# Changes to a minibinder against a CHRD domain-containing protein

Target, a CHRD domain-containing protein: MVFAADSGSAKLNPQNNSGESGTATLTKAGDNQTKVVLDVKGGPSGVSQPVHIHKGSCDKLDPKPTYPLSPLVNGKSETTVNASLDSLEKGGYAINGHKSAQEASTYVFCGPIGSM

Starting binder: MFEEAEKALDNAKTLKDLIKVFEKFYKEVMKDEKNPEIIAAMNGTKKLTDEVANLLKEGKVKTKEQREKLFRIHATHLYYAVNFVRNKMAQQ

Modelled complex:
């Protein structure tokens, strides 16, 4: 029996002086499924902020998102993605938040998966 | 229109490619669109696209690093816009 972690994390750091920071908790949710829960402070109340998993580092993210996540509303987002925790931790992914639908190219937070 | 736009984005290599993809997508979406959320997202994307086009016209995109950074910014917005509009229309 090999001991393996059933959870991972990402530290979400502010981008573009947004003042938004927090954490993502990734929990194994079954074969090839991961529950991704974000808790972010400092964002606007009631504003829907897009969030995705992108391949790449926070300074050179692939523009095409790999996995959409539920938008962040009041600092919270919860999504089950069809990817294993192991693949998300080893694949060179980051969780990236966008300012709004209208200003989606403005990042407000980002964190590599596996950071903390 | 959504699959076609996404494939065109996947194949885009230059800033001019991105501008052309958006111009076609904009015309298709905005022909008869009344949803204010879709209109707002498309207008935000148009503002960025016009800014990129102006930078190219004025010769302000000079280095490979500047082109690549601007490409990532513009492409990020376009992928989001295509998916946003697709999801909003599916809800209607």
């Amino acid at each position: 029996m090999v001991f393996a972690a059933d959870s991972g994390s990402a530290k979400l750091n502010p981008q573009n002086n947004s003042g938004e920071s927090g954490t993502a908790t990734l929990t194994k949710a079954g074969d090839n499924q991961t529950k991704v829960v974000l808790d972010v402070k400092g964002g606007p109340s009631g504003v829907s902020q897009p969030v995705h998993i992108h391949k790449g580092s926070c300074d050179k993210l692939d523009p095409k998102p790999t996995y959409p996540l539920s938008p962040l509303v009041n600092g919270k987002s919860e999504t089950t993605v069809n990817a294993s925790l192991d693949s998300l931790e080893k694949g060179g992914y980051a969780i990236n938040g966008h300012k709004s639908a209208q200003e989606a190219s403005t990042y407000v937070f980002c964190g590599p998966i596996g950071s903390m | 229109m959504f699959e076609e736009a996404e494939k065109a984005l996947d194949n885009a290599k230059t800033l001019k490619d991105l501008i052309k993809v958006f111009e076609k997508f904009y015309k298709e979406v905005m022909k008869d669109e009344k949803n204010p959320e879709i209109i707002a997202a498309m207008n935000g994307t148009k503002k960025l696209t016009d800014e990129v086009a102006n930078l190219l016209k004025e010769g302000k995109v000079k280095t490979k690093e500047q082109r690549e950074k601007l490409f990532r910014i513009h492409a990020t917005h376009l992928y989001y816009a295509v998916n946003f509009v697709r999801n909003k229309m599916a809800q209607q």

All structures and outcomes here were predicted by computation, and none was measured.

## Trial 1: A41Y

Relative to the starting design, A41Y reduced predicted binding. A41, on binder helix 3, had only grazed target A101 and Q102, and with tyrosine the binder could not be placed reliably. The ring may have been too large for the space beside that target loop.

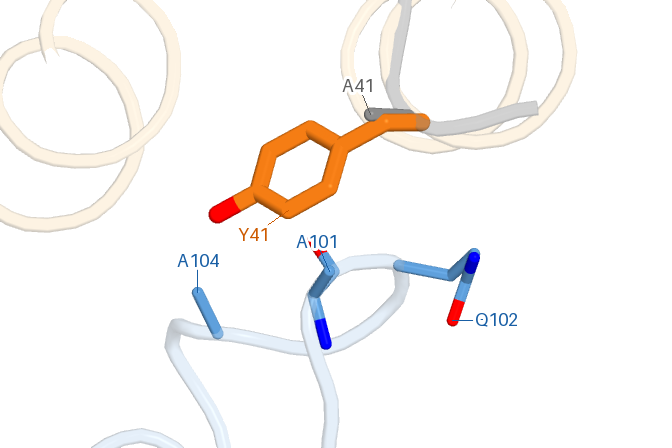
A41Y laid onto the earlier design's pose near target A101, Q102 and A104, with the old side chain gray, the new one orange and target residues blue. Only one of the repeated predictions is pictured each time, with dashes for its possible hydrogen bonds; a bond that most other predictions lack is treated as absent in the text.

## Trial 2: L48Q

In this binder, L48Q left modelled binding about the same. On helix 3, glutamine replaced leucine's faint contact with target S105 with a hydrogen bond. Contacts also shifted around binder R72 and I73, but there was no net benefit, and leucine stayed.

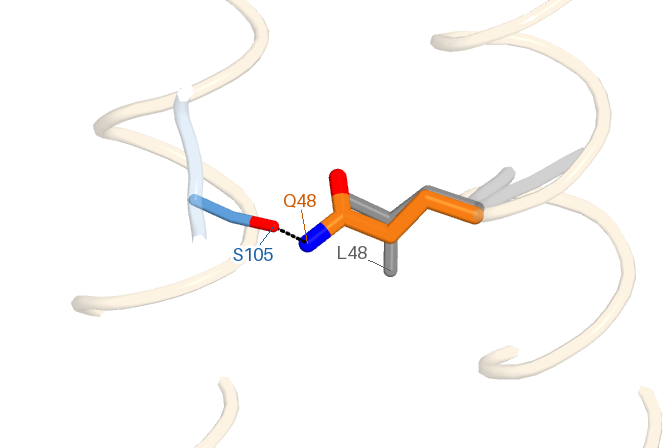
L48Q beside target S105.

## Trial 3: Y80F

The prediction for Y80F was essentially unchanged affinity. On binder helix 4, both rings lay against target P50, H52, A101 and A104, suggesting that the tyrosine hydroxyl contributed little. The change was not kept.

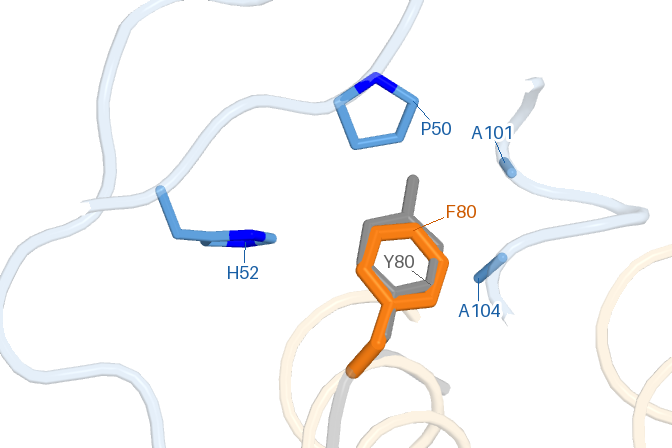
Y80F with target P50, H52, A101 and A104.

## Trial 4: Y79I

The effect of Y79I was to weaken predicted binding. Y79, on binder helix 4, had rested along target loop residues P63, K64 and P65, whereas the variant had no dependable binding position. Aromatic rings stack well on prolines, and branched isoleucine probably could not supply the same flat surface.

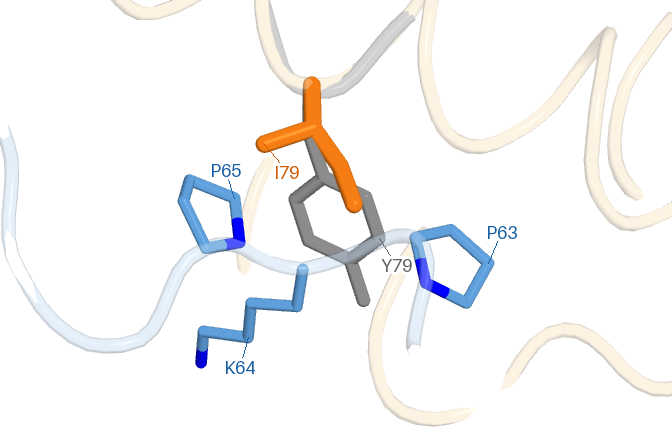
Y79I laid onto the earlier design's pose beside target P63, K64 and P65.

## Trial 5: G44Q

In this binder, G44Q made little difference to computed binding. Glutamine reached from helix 3 to target Q102, which glycine had scarcely met. However, binder R72 and T76 lost contact with target P63, and binder Y80 with target H52, possibly cancelling the gain. Glycine stayed.

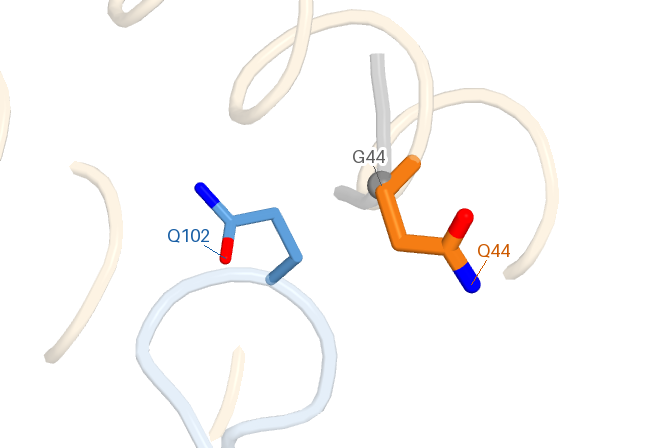
G44Q beside target Q102.

## Trial 6: F84L

F84L registered as a predicted loss of affinity. The phenylalanine on binder helix 4 had covered target A101, and with leucine the binder's placement became uncertain. Since leucine is also hydrophobic, the ring's reach or shape seemed to matter. The starting sequence remained the best design so far.

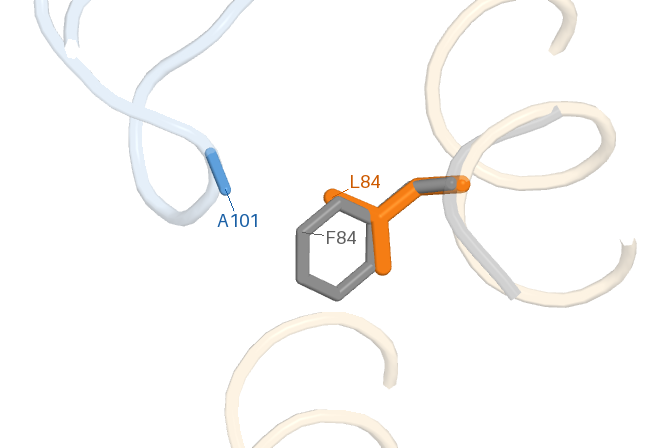
F84L beside target A101.

## Trial 7: L48Y

Relative to the best design so far, L48Y improved predicted binding. Tyrosine settled against target S105, which leucine had only brushed. Binder I73 also gained contact with that serine, and binder H77 formed a hydrogen bond to its backbone while leaving target E103.

Given that glutamine's hydrogen bond had brought no benefit, the advantage plausibly came from a broad ring filling the space beside the target loop. L48Y was carried forward.

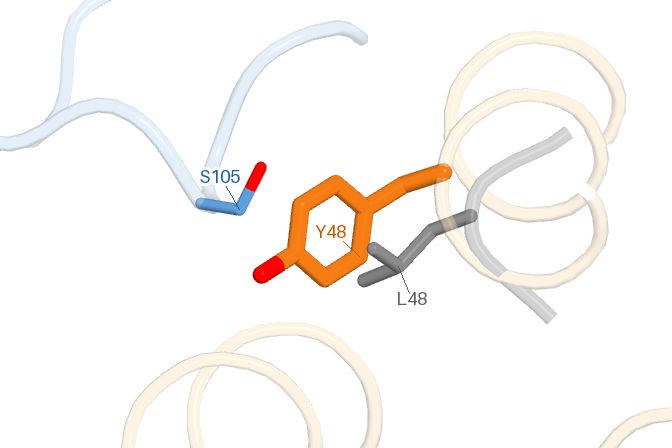
L48Y beside target S105.

## Trial 8: N83E

In this binder, N83E boosted modelled binding greatly. The asparagine on helix 4 had made no consistent contact with the target, while glutamate formed a hydrogen bond to H52 on a target strand. Its extra methylene probably supplied the reach, and a carboxylate is a strong acceptor for a histidine NH. N83E was kept alongside L48Y.

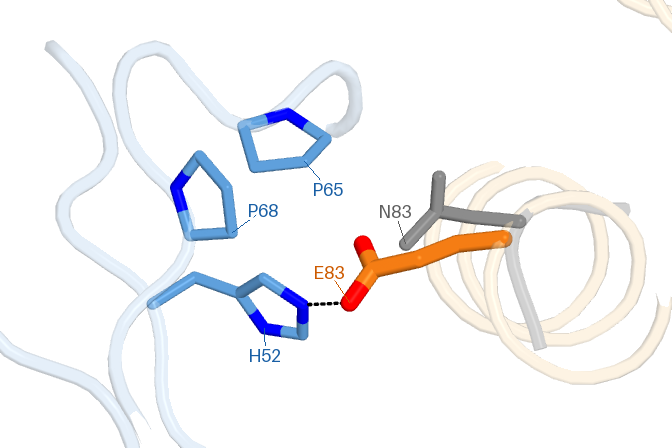
N83E with target H52, P65 and P68.

## Trial 9: R72P

The prediction for R72P was a large affinity loss. Arginine had lain against target K60, and proline met target P63 instead. That exchange alone hardly explained the size of the drop. Proline lacks the backbone NH used in helical hydrogen bonding, so it may have disturbed binder helix 4, which carried most of the interface.

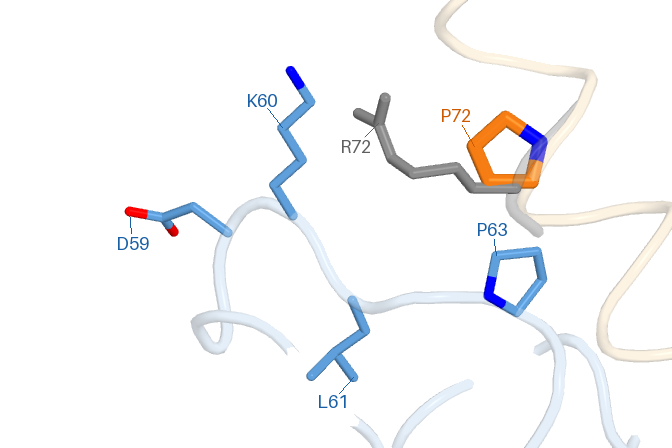
R72P with target D59, K60, L61 and P63.

## Trial 10: T76V

Compared with the best design so far, T76V lowered predicted binding. Valine, similar in shape to threonine, preserved the packing from helix 4 against target P63 and Y107 but lost the hydrogen bond to Y107. Binder H77 also traded its bond to the backbone of target S105 for one to the backbone of Q102. The missing hydroxyl was the simplest explanation, though that rearrangement may have contributed.

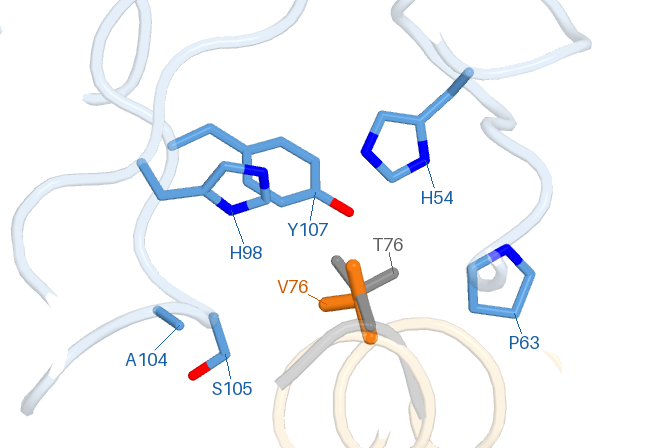
T76V among target H54, P63, H98, A104, S105 and Y107.

## Trial 11: E83Q

In this binder, E83Q sharply reduced computed binding. Glutamine lost the hydrogen bond to target H52 and only skimmed H52 and P65. It has about the same length as glutamate, so reach alone appeared insufficient. With both asparagine and glutamine faring much worse, the charged carboxylate looked like the important feature, and E83 stayed.

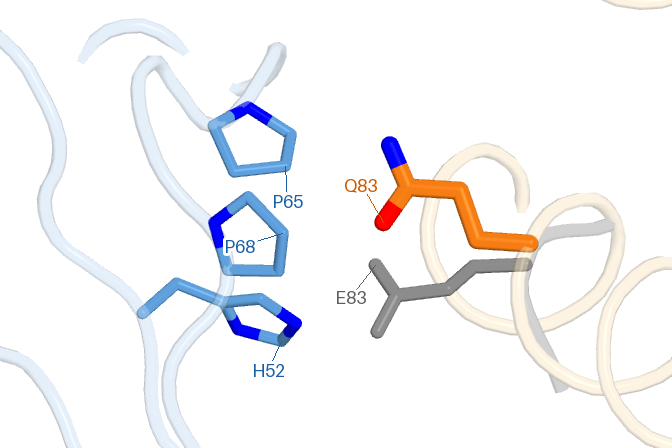
E83Q with target H52, P65 and P68.

## Trial 12: Y80G

Y80G came out as a predicted affinity loss. Removing the side chain ended this position's contacts with target P50, H52, A101 and A104, and binder H77 lost a hydrogen bond to target S105. Glycine probably left the patch uncovered and may also have loosened the helix.

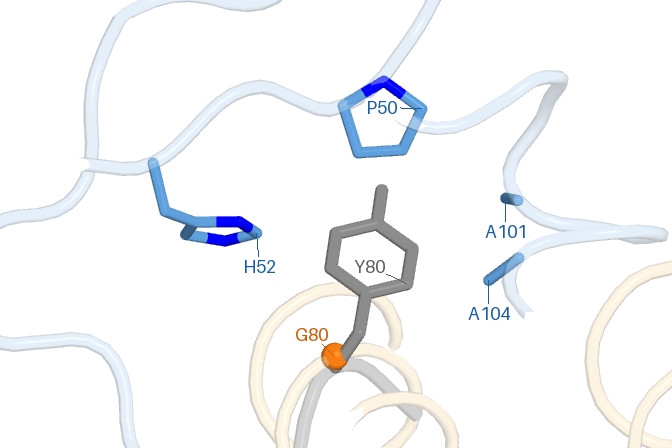
Y80G with target P50, H52, A101 and A104.

## Trial 13: H77T

The effect of H77T was a large improvement in predicted binding. Histidine, on binder helix 4, had contacted target E103, A104 and S105, with hydrogen bonds to the serine's side chain and backbone. Threonine kept only the packing against A104 and S105, while binder R72 regained contact with target P63.

The contacts did not readily explain so large a gain, since hydrogen bonds were lost. A smaller residue may have let the helix sit more comfortably against the target. H77T joined L48Y and N83E in the best design so far.

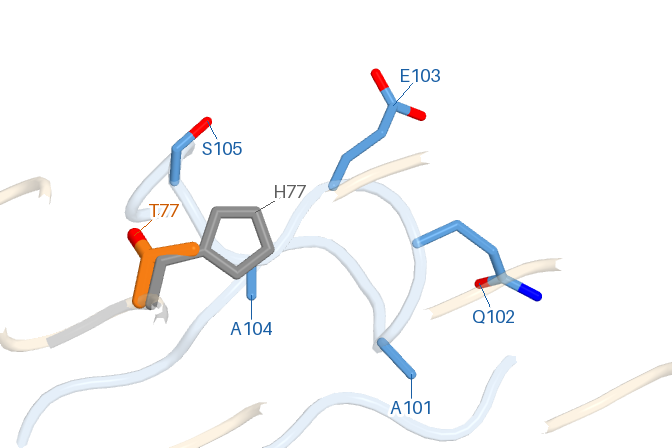
H77T beside target A101, Q102, E103, A104 and S105.

## Trial 14: T77R

In this binder, T77R cut modelled binding severely. Arginine formed a hydrogen bond to target S105 but lost contact with A104. Binder Y48 and I73 came away from target S105, binder A41 left target A101, and binder R72 sat near the like charge of target K60. The long side chain seemed to pry the surfaces apart, consistent with compact threonine outperforming histidine too. T77 stayed.

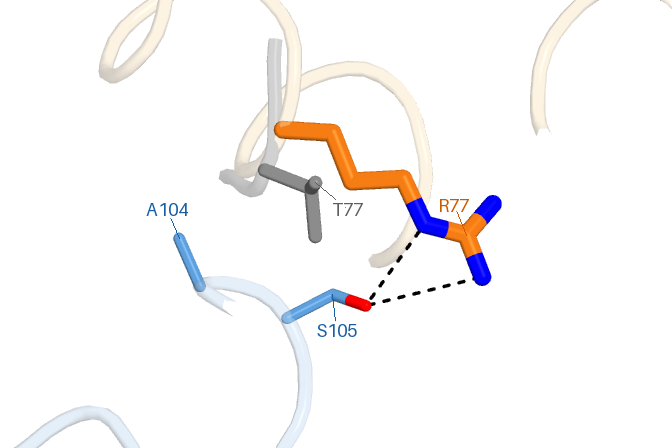
T77R beside target A104 and S105.

## Trial 15: Y80E

The prediction for Y80E was little change in affinity. Glutamate retained contact with target P50 and A104, gave up A101 and formed a hydrogen bond to H52, while binder E83 stopped packing against that histidine. The new polar bond may have compensated for the lost ring surface. Tyrosine was retained.

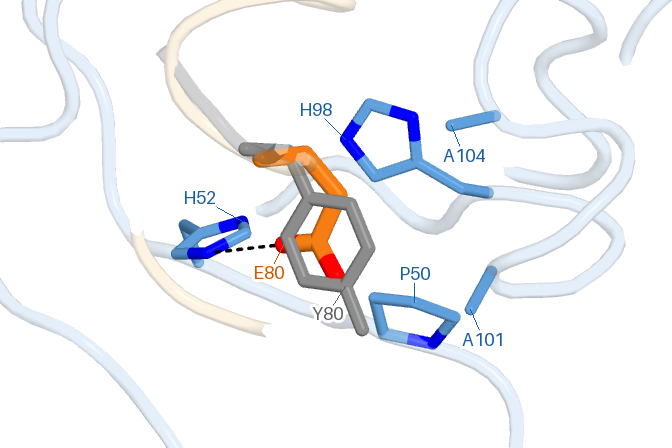
Y80E among target P50, H52, H98, A101 and A104.

## Trial 16: Y79T

Against the best design so far, Y79T greatly weakened predicted binding. Without the ring along target P63, K64 and P65, no reliable complex emerged. Polar threonine and nonpolar isoleucine had both fallen short, although in different backgrounds, which pointed to a need for tyrosine's broad face.

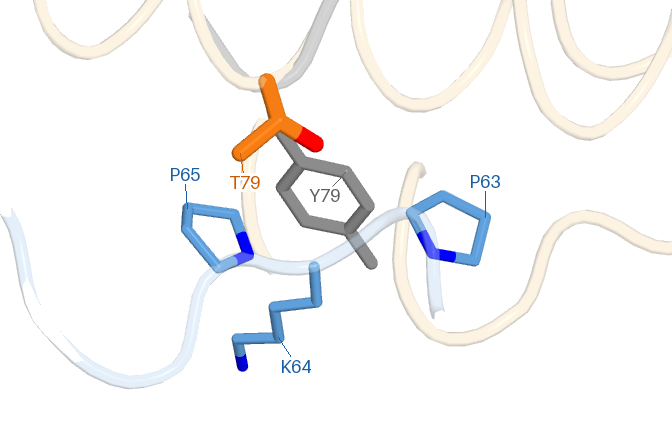
Y79T laid onto the earlier design's pose beside target P63, K64 and P65.

## Trial 17: Y80W

In this binder, Y80W did not appreciably alter computed binding. Tryptophan covered target P50, H52, A101 and A104, as tyrosine had, while binder E83 lost its packing against target H52. The larger ring found no new partner, and the change was not kept.

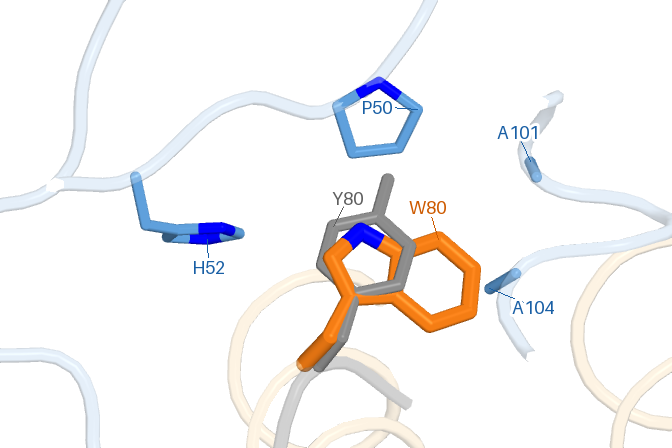
Y80W with target P50, H52, A101 and A104.

## The design with L48Y, H77T and N83E

The best design overall combined L48Y, H77T and N83E. It was predicted to bind far better than the starting design, and its interface was modelled with confidence.

Final binder: MFEEAEKALDNAKTLKDLIKVFEKFYKEVMKDEKNPEIIAAMNGTKKYTDEVANLLKEGKVKTKEQREKLFRIHATTLYYAVEFVRNKMAQQ

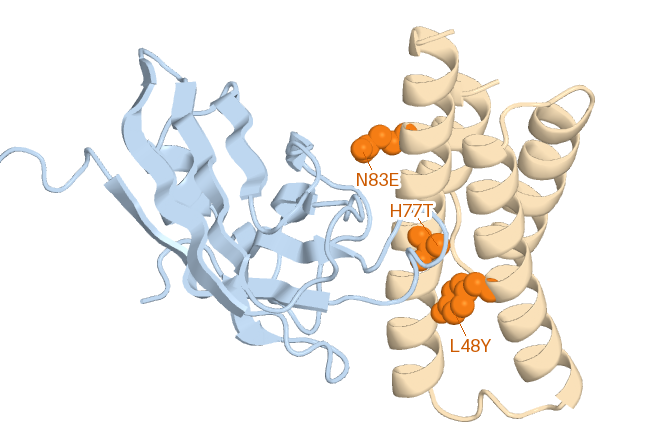
The whole final complex, with the target pale blue, the binder pale orange and the side chains changed by L48Y, H77T and N83E as orange spheres.

## What this target wanted from a binder

The predictions favored an interface carried by binder helix 4, spanning the target loops around P63 and A104 and reaching H52 on a strand. The largest gains came from a carboxylate at binder position 83, facing target H52, and a compact threonine at binder position 77, against target A104 and S105.

Aromatic rings were preferred at three binder positions: Y79 along target P63 to P65, F84 on target A101, and Y48, from helix 3, on target S105. Binder position 80 appeared to need a side chain that reached target P50, H52 and A104, with tyrosine, phenylalanine, tryptophan and glutamate all serving. At binder position 76, threonine was favored over valine, although its hydrogen bond to target Y107 was absent from the final model. Binder R72 against target K60 and P63, and a salt bridge from binder D10 to target K64, also featured, though the bridge was never tested.

On the binder, the predictions argued against proline at 72, tyrosine at 41, bulky residues at 77, glycine at 80, neutral amides at 83 and smaller, nonaromatic residues at 79 or 84. A hydrogen bond to target S105 was not enough to improve predicted binding from either position 48 or 77, where the fit of the side chain seemed to matter more.